# Side-chain requirements of a minibinder against an *Escherichia coli* family 4 glycosyltransferase

Target sequence: MKGLKILYLSNVMYSKGVFHLIRAVKSLVKEGYDLSLVIAGEILSDEFLNQQAAEKIFFDRIKKSDFISYVGTVSGEAKKEVLIDADVFILPTFYRSEAQPISIIEAMLYGCLIITSRHKYLEDMISEDNGLLITKKSAYAIKEAIKVVYSATDLVEKSNLNRKLALDKYKPEIYIGKITEIIKGE

Starting binder, 70 residues: SLSKEEIFEEEYSKASRIIQNEFDDVTKEELEALLEFMKELFEEVDLDEDYKQASLVVFDELEEIIEQKQ

Folding the sequences together gives this model.
Amino acid sequence: MKGLKILYLSNVMYSKGVFHLIRAVKSLVKEGYDLSLVIAGEILSDEFLNQQAAEKIFFDRIKKSDFISYVGTVSGEAKKEVLIDADVFILPTFYRSEAQPISIIEAMLYGCLIITSRHKYLEDMISEDNGLLITKKSAYAIKEAIKVVYSATDLVEKSNLNRKLALDKYKPEIYIGKITEIIKGE
Amino acid sequence: SLSKEEIFEEEYSKASRIIQNEFDDVTKEELEALLEFMKELFEEVDLDEDYKQASLVVFDELEEIIEQKQ
Repeated sequence: MKGLKILYLSNVMYSKGVFHLIRAVKSLVKEGYDLSLVIAGEILSDEFLNQQAAEKIFFDRIKKSDFISYVGTVSGEAKKEVLIDADVFILPTFYRSEAQPISIIEAMLYGCLIITSRHKYLEDMISEDNGLLITKKSAYAIKEAIKVVYSATDLVEKSNLNRKLALDKYKPEIYIGKITEIIKGE
Repeated sequence: SLSKEEIFEEEYSKASRIIQNEFDDVTKEELEALLEFMKELFEEVDLDEDYKQASLVVFDELEEIIEQKQ
């Protein structure tokens, strides 16, 4: 497998696991894996890091890594572009207020494989057919999950299954309509 | 001689570089000693809130690295 493209699309907060993700990806690239990571979202404070610390540590951790791109907040066409380009969407969250994130549904509709944590309602969204559930607060668990996807030979089949699952299971009228229009407008 | 705060800053910088995978040959025992020393100093130093929070995150990350080390 070459050139696995990983997307993180959520607020950039310590409790969302983005720092564990950065450490995992840097470690795998050092081991010779051909990976890229796009991080999209607003940098925000949480119970672990205030705004100033979050910004400072985040940029320090990615500054020397050309395989990691921070694109800021995205919406509209820019959001569509990062979702279309990604093979894997990852949200390794341990955020206390996490619910059913719309971003996972969006990633599924764009055919991403999902890697997310065993946390709150996220367990109900993921089965072995559409993604991987990982231990919270663990760069090691993230590394192992990325290795599984990197070695996979059935990514197209799983991508199609995720698209179908999103359309069938997560049909609130409002965002199903919006997502359908985006897909048709390709 | 260096102040406690200056010593802590040096150890924090070393820890940050370890977390960023900049060293190949750090043993588990060396990591445990670094973490223990930093935690002891942390109780004695006068740090602003940003640095306190950053330090606690660094401790959590070092603990995971130690846990996974052979």

The site on the glycosyltransferase was largely helical, with basic residues (R23, K26, K30, R61) alongside nonpolar surface (Y14, L49, I57, Y140). The binder approached it through helix 3, the end of helix 1 and the following loop. All structures and outcomes below were computed, and none was measured. Each trial was compared with the reference, the best design up to that point.

## 1. Q20->N and Q68->H

The model predicted improved binding for Q20->N with Q68->H, and this variant became the reference. Binder N20 retained glutamine's hydrogen bonds to target K26 and D60 and its contact with R61, while adding a backbone hydrogen bond to K26. Binder H68 rested against target Y140 as glutamine had, and binder I19 gained contact with target R61. The shorter amide may have fitted more closely, although neither swap was isolated.

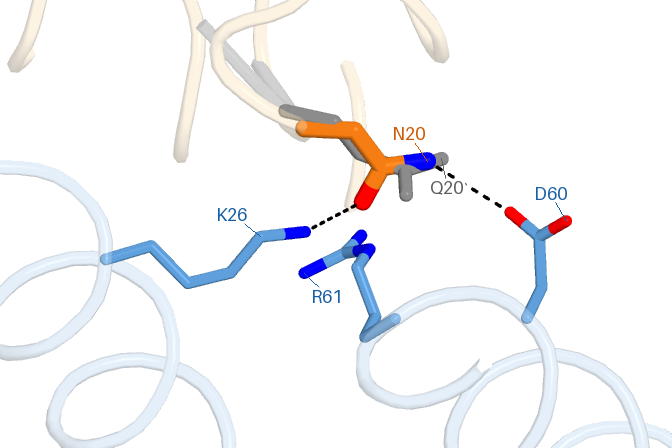
Q20->N beside target K26, D60 and R61, with the old side chain gray, the new one orange and target residues blue. In every panel, a dashed line is a polar contact in that particular model; the text counts only contacts that most of the models share.

## 2. D24->T and Q53->A

In the modelled complex, D24->T with Q53->A reduced affinity. Neutral threonine gave up the salt bridge from binder D24 to target K30. Binder Q53 had lain against target L49 and N50, hydrogen-bonding to the latter's side chain and backbone, whereas alanine only grazed F48 and L49. Either loss could have contributed.

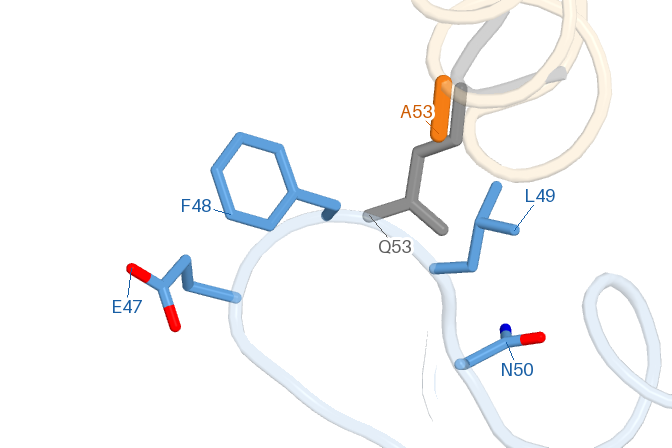
Q53->A near target F48, L49 and N50.

## 3. Y12->K and E61->Y

Y12->K with E61->Y was predicted to impair binding severely. The variant could not be placed reliably on the target, so its contacts were unknown. Binder Y12 had only brushed target I57, but E61 had formed salt bridges with target R23 and R61. Removing an acid from between these arginines was a plausible cause, though not one tested alone.

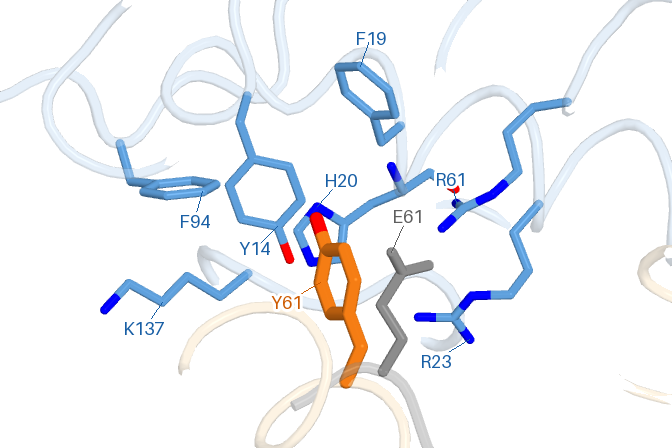
E61->Y, overlaid on the earlier design's pose, near target Y14, R23 and R61.

## 4. D24->Q and E64->L

Comparing D24->Q plus E64->L with the reference gave the reference a large advantage in predicted binding. No dependable binding arrangement emerged. Binder D24 had paired with target K30, while E64 had paired with target R23 and hydrogen-bonded to S138 and the backbone of A139 and Y140. Neither replacement carried a charge, and leucine's side chain could not accept hydrogen bonds.

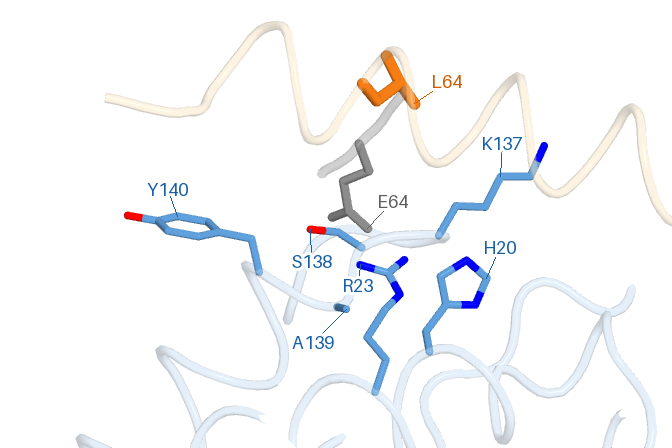
E64->L, overlaid on the earlier design's pose, near target R23, S138, A139 and Y140.

## 5. E49->Y and A54->H

Our calculations indicated that E49->Y with A54->H disfavored complex formation. Binder E49 had scarcely reached target N50, and tyrosine found no lasting partner. Binder H54 contacted target L49 and A53 in place of alanine's partner, I57, while binder N20 lost its hydrogen bond to target D60. The rigid, polar ring may have suited this nonpolar patch poorly.

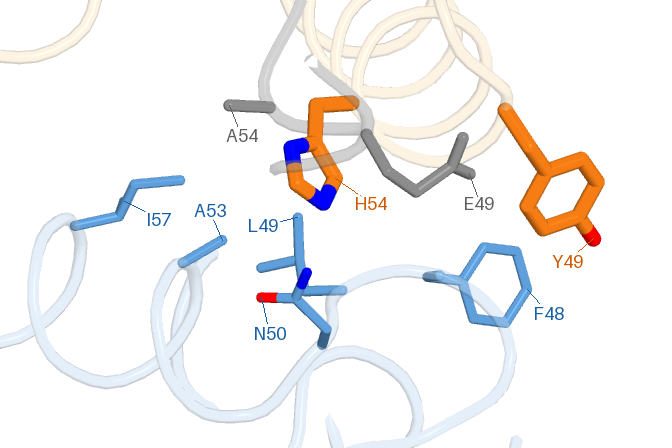
A54->H and E49->Y near target L49, N50, A53 and I57.

## 6. N20->Y and E61->D

The model returned greatly impaired binding for N20->Y with E61->D. Binder Y20 lay against target I22, R23 and R61 but forfeited asparagine's hydrogen bonds to K26 and D60. Binder D61 kept the salt bridge to target R23 and hydrogen-bonded to Y14, yet no longer paired with R61. The shorter acid apparently could not span both arginines.

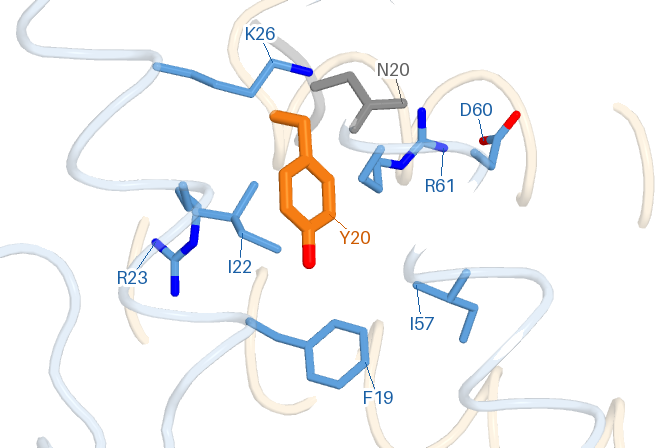
N20->Y among target I22, R23, K26, D60 and R61.

## 7. N21->G

N21->G was affinity-neutral in the predicted complex and was not retained. Glycine lost the binder asparagine's packing against target K30 but preserved the backbone hydrogen bond, suggesting that the main chain mattered more here.

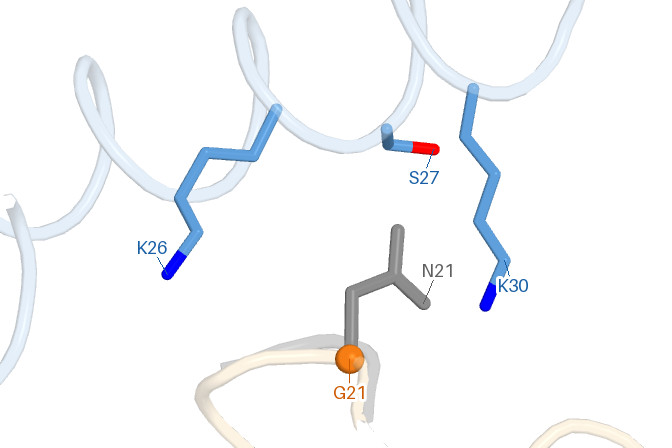
N21->G near target K26, S27 and K30.

## 8. S1->G and E64->D

S1->G with E64->D was a probable improvement by calculation and became the reference. Binder position 1 had no persistent target contact in either form. Binder D64 kept the salt bridge to target R23 and the hydrogen bond to the A139 backbone, but shed glutamate's contacts with S138 and Y140. Elsewhere, binder N20 gained a hydrogen bond to the target D60 backbone, and the binder's own D60 gained one to target Y14. A shorter acid may have let the binder settle better, although that swap was not isolated.

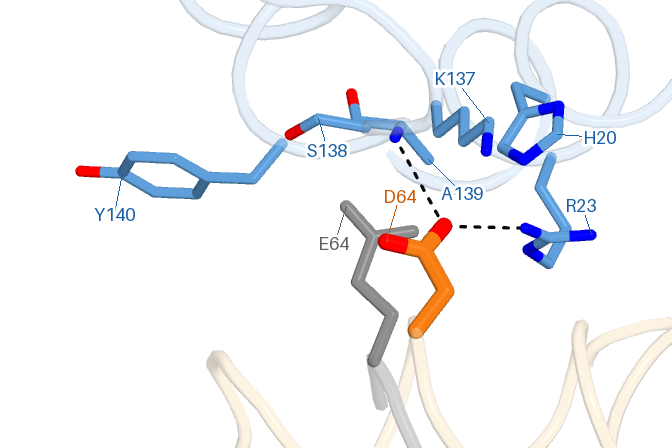
E64->D near target R23, S138, A139 and Y140.

## 9. A54->M

Against the reference, A54->M held the advantage in predicted binding and was carried forward. Binder A54 had touched only target I57, whereas methionine also reached A53 and K56. Binder V57 gained contact with target I57 as well. A flexible, nonpolar chain probably covered this patch better than either alanine or histidine.

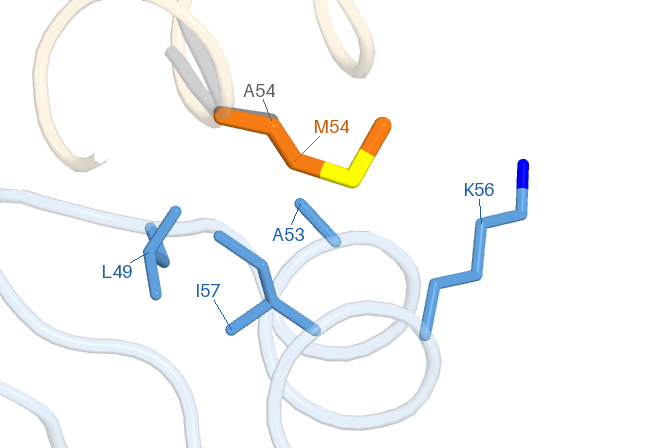
A54->M beside target A53, K56 and I57.

## 10. I19->V and E61->R

Our calculations indicated that I19->V with E61->R strongly disfavored complex formation. The model found no trustworthy placement for the variant. Both original binder residues had contacted target R61. Valine shortened one side chain, while arginine reversed the other's charge, probably inviting repulsion from target R23 and R61.

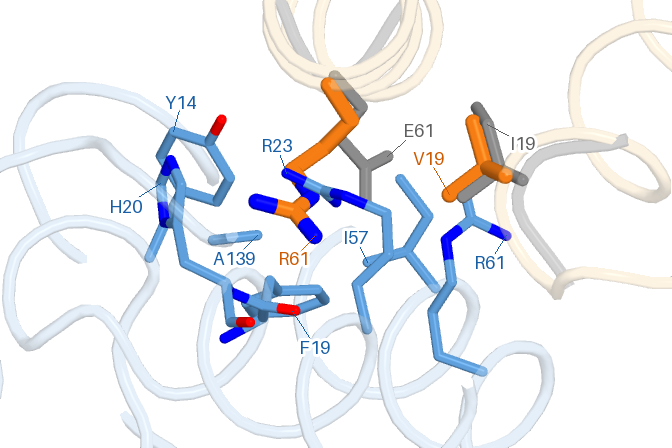
E61->R and I19->V, overlaid on the earlier design's pose, near target R23, I57 and R61.

## 11. N20->L

The model predicted impaired binding for N20->L. Binder L20 still lay against target R61 but could not reproduce the amide's hydrogen bonds to K26 and D60. The binder F23 backbone also lost its hydrogen bond to target K30. Since leucine and asparagine are similar in size, polarity appeared to matter here.

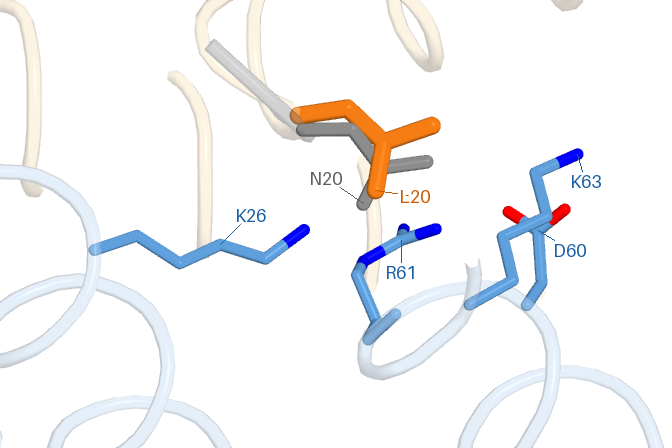
N20->L beside target K26, D60 and R61.

## 12. N20->Q and Q53->S

In the modelled complex, N20->Q with Q53->S lowered affinity. Binder Q20 still hydrogen-bonded to target K26 and D60, but no longer to the D60 backbone. Binder S53 only skimmed target F48, L49 and A53, losing glutamine's hydrogen bonds to N50. Like alanine, serine was probably too short, though the two swaps' effects could not be separated.

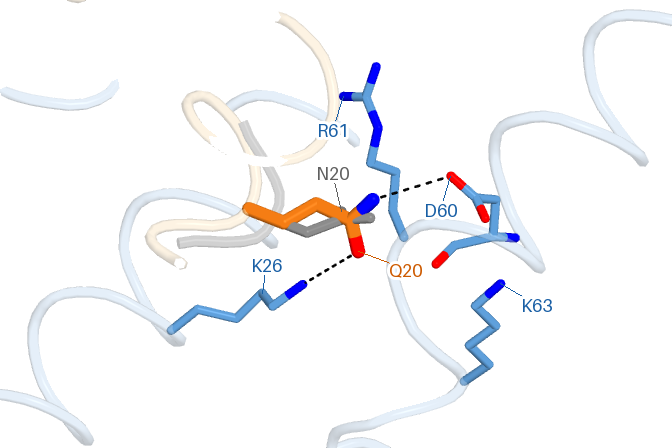
N20->Q beside target K26, D60 and R61.

## 13. E49->D

E49->D was predicted to be a wash, and the reference stood. Binder E49 had only grazed target N50, and aspartate made no sustained contact, consistent with a peripheral position.

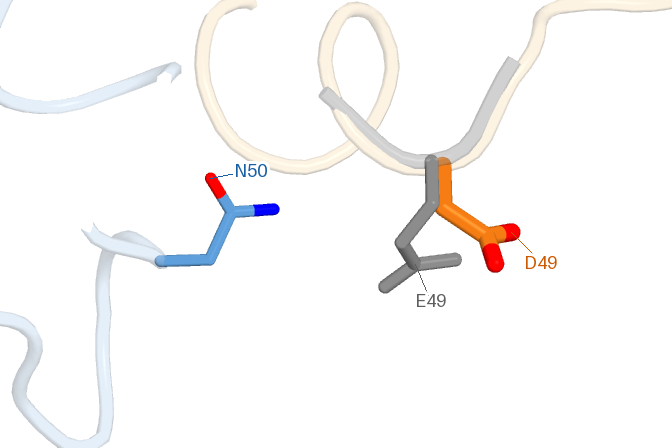
E49->D near target N50.

## 14. Y12->N

Between Y12->N and the reference, predicted binding favored the reference. Binder Y12 had made marginal contact with target I57, and asparagine made none that persisted. These contacts did not explain the decline. The ring may instead have supported the binder's own fold.

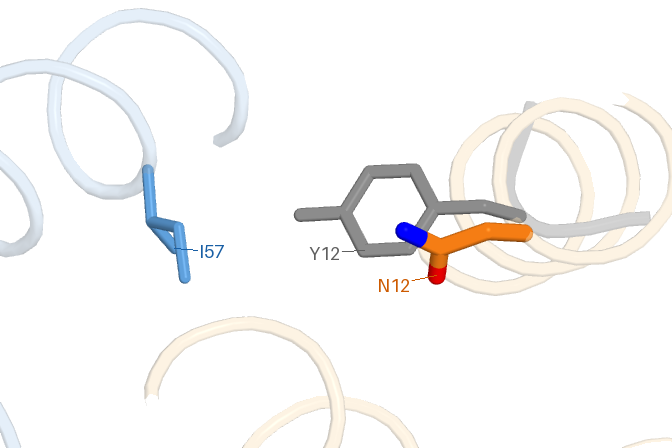
Y12->N near target I57.

## 15. N21->G

Our calculations indicated that N21->G, now on the later reference, was about neutral toward complex formation, and it was not adopted. The backbone hydrogen bond to target K30 again survived, although those from the binder's N21 side chain and F23 backbone did not.

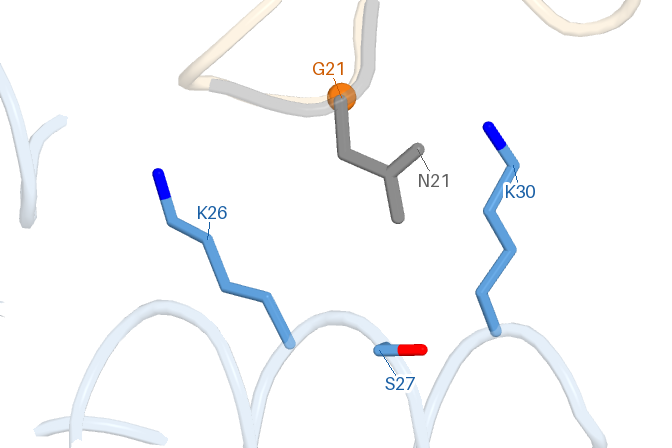
N21->G beside target K26, S27 and K30.

## The final design and the target's preferences

The best design, from trial 9, carried S1->G, Q20->N, A54->M, E64->D and Q68->H. Its predicted binding was far better than that of the starting binder, and its interface was modelled with confidence.

Final sequence: GLSKEEIFEEEYSKASRIINNEFDDVTKEELEALLEFMKELFEEVDLDEDYKQMSLVVFDELEDIIEHKQ

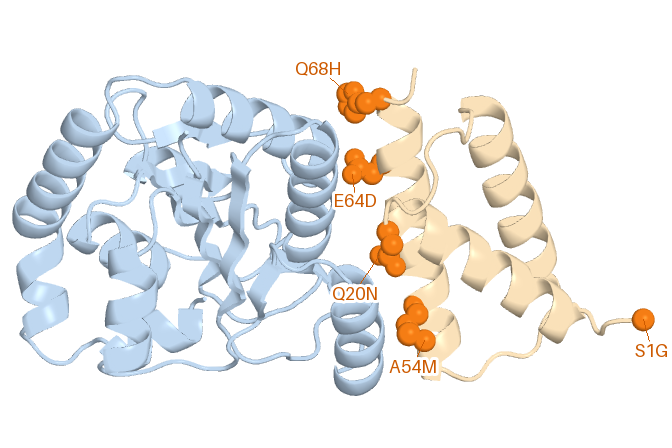
The final complex, with the target pale blue, the binder pale orange and side chains that differ from the start as orange spheres.

The predictions favored acids facing the target's basic residues: binder E61 between R23 and R61, D64 at R23, and D24 at K30. They also favored amides, with binder N20 bridging target K26 and D60 and binder Q53 reaching N50. Binder M54 and V57 covered the nonpolar surface around target I57, and H68 met target Y140. Apart from N20 and M54, these preferences rested on paired swaps or contacts alone. Binder position 21 tolerated glycine, and position 49 tolerated aspartate.

The predictions argued against leucine at binder position 20 and asparagine at 12. With less certain attribution, they also argued against tyrosine at 20, histidine at 54, small residues at 53, neutral residues at 24 or 64, and replacing E61, even with aspartate.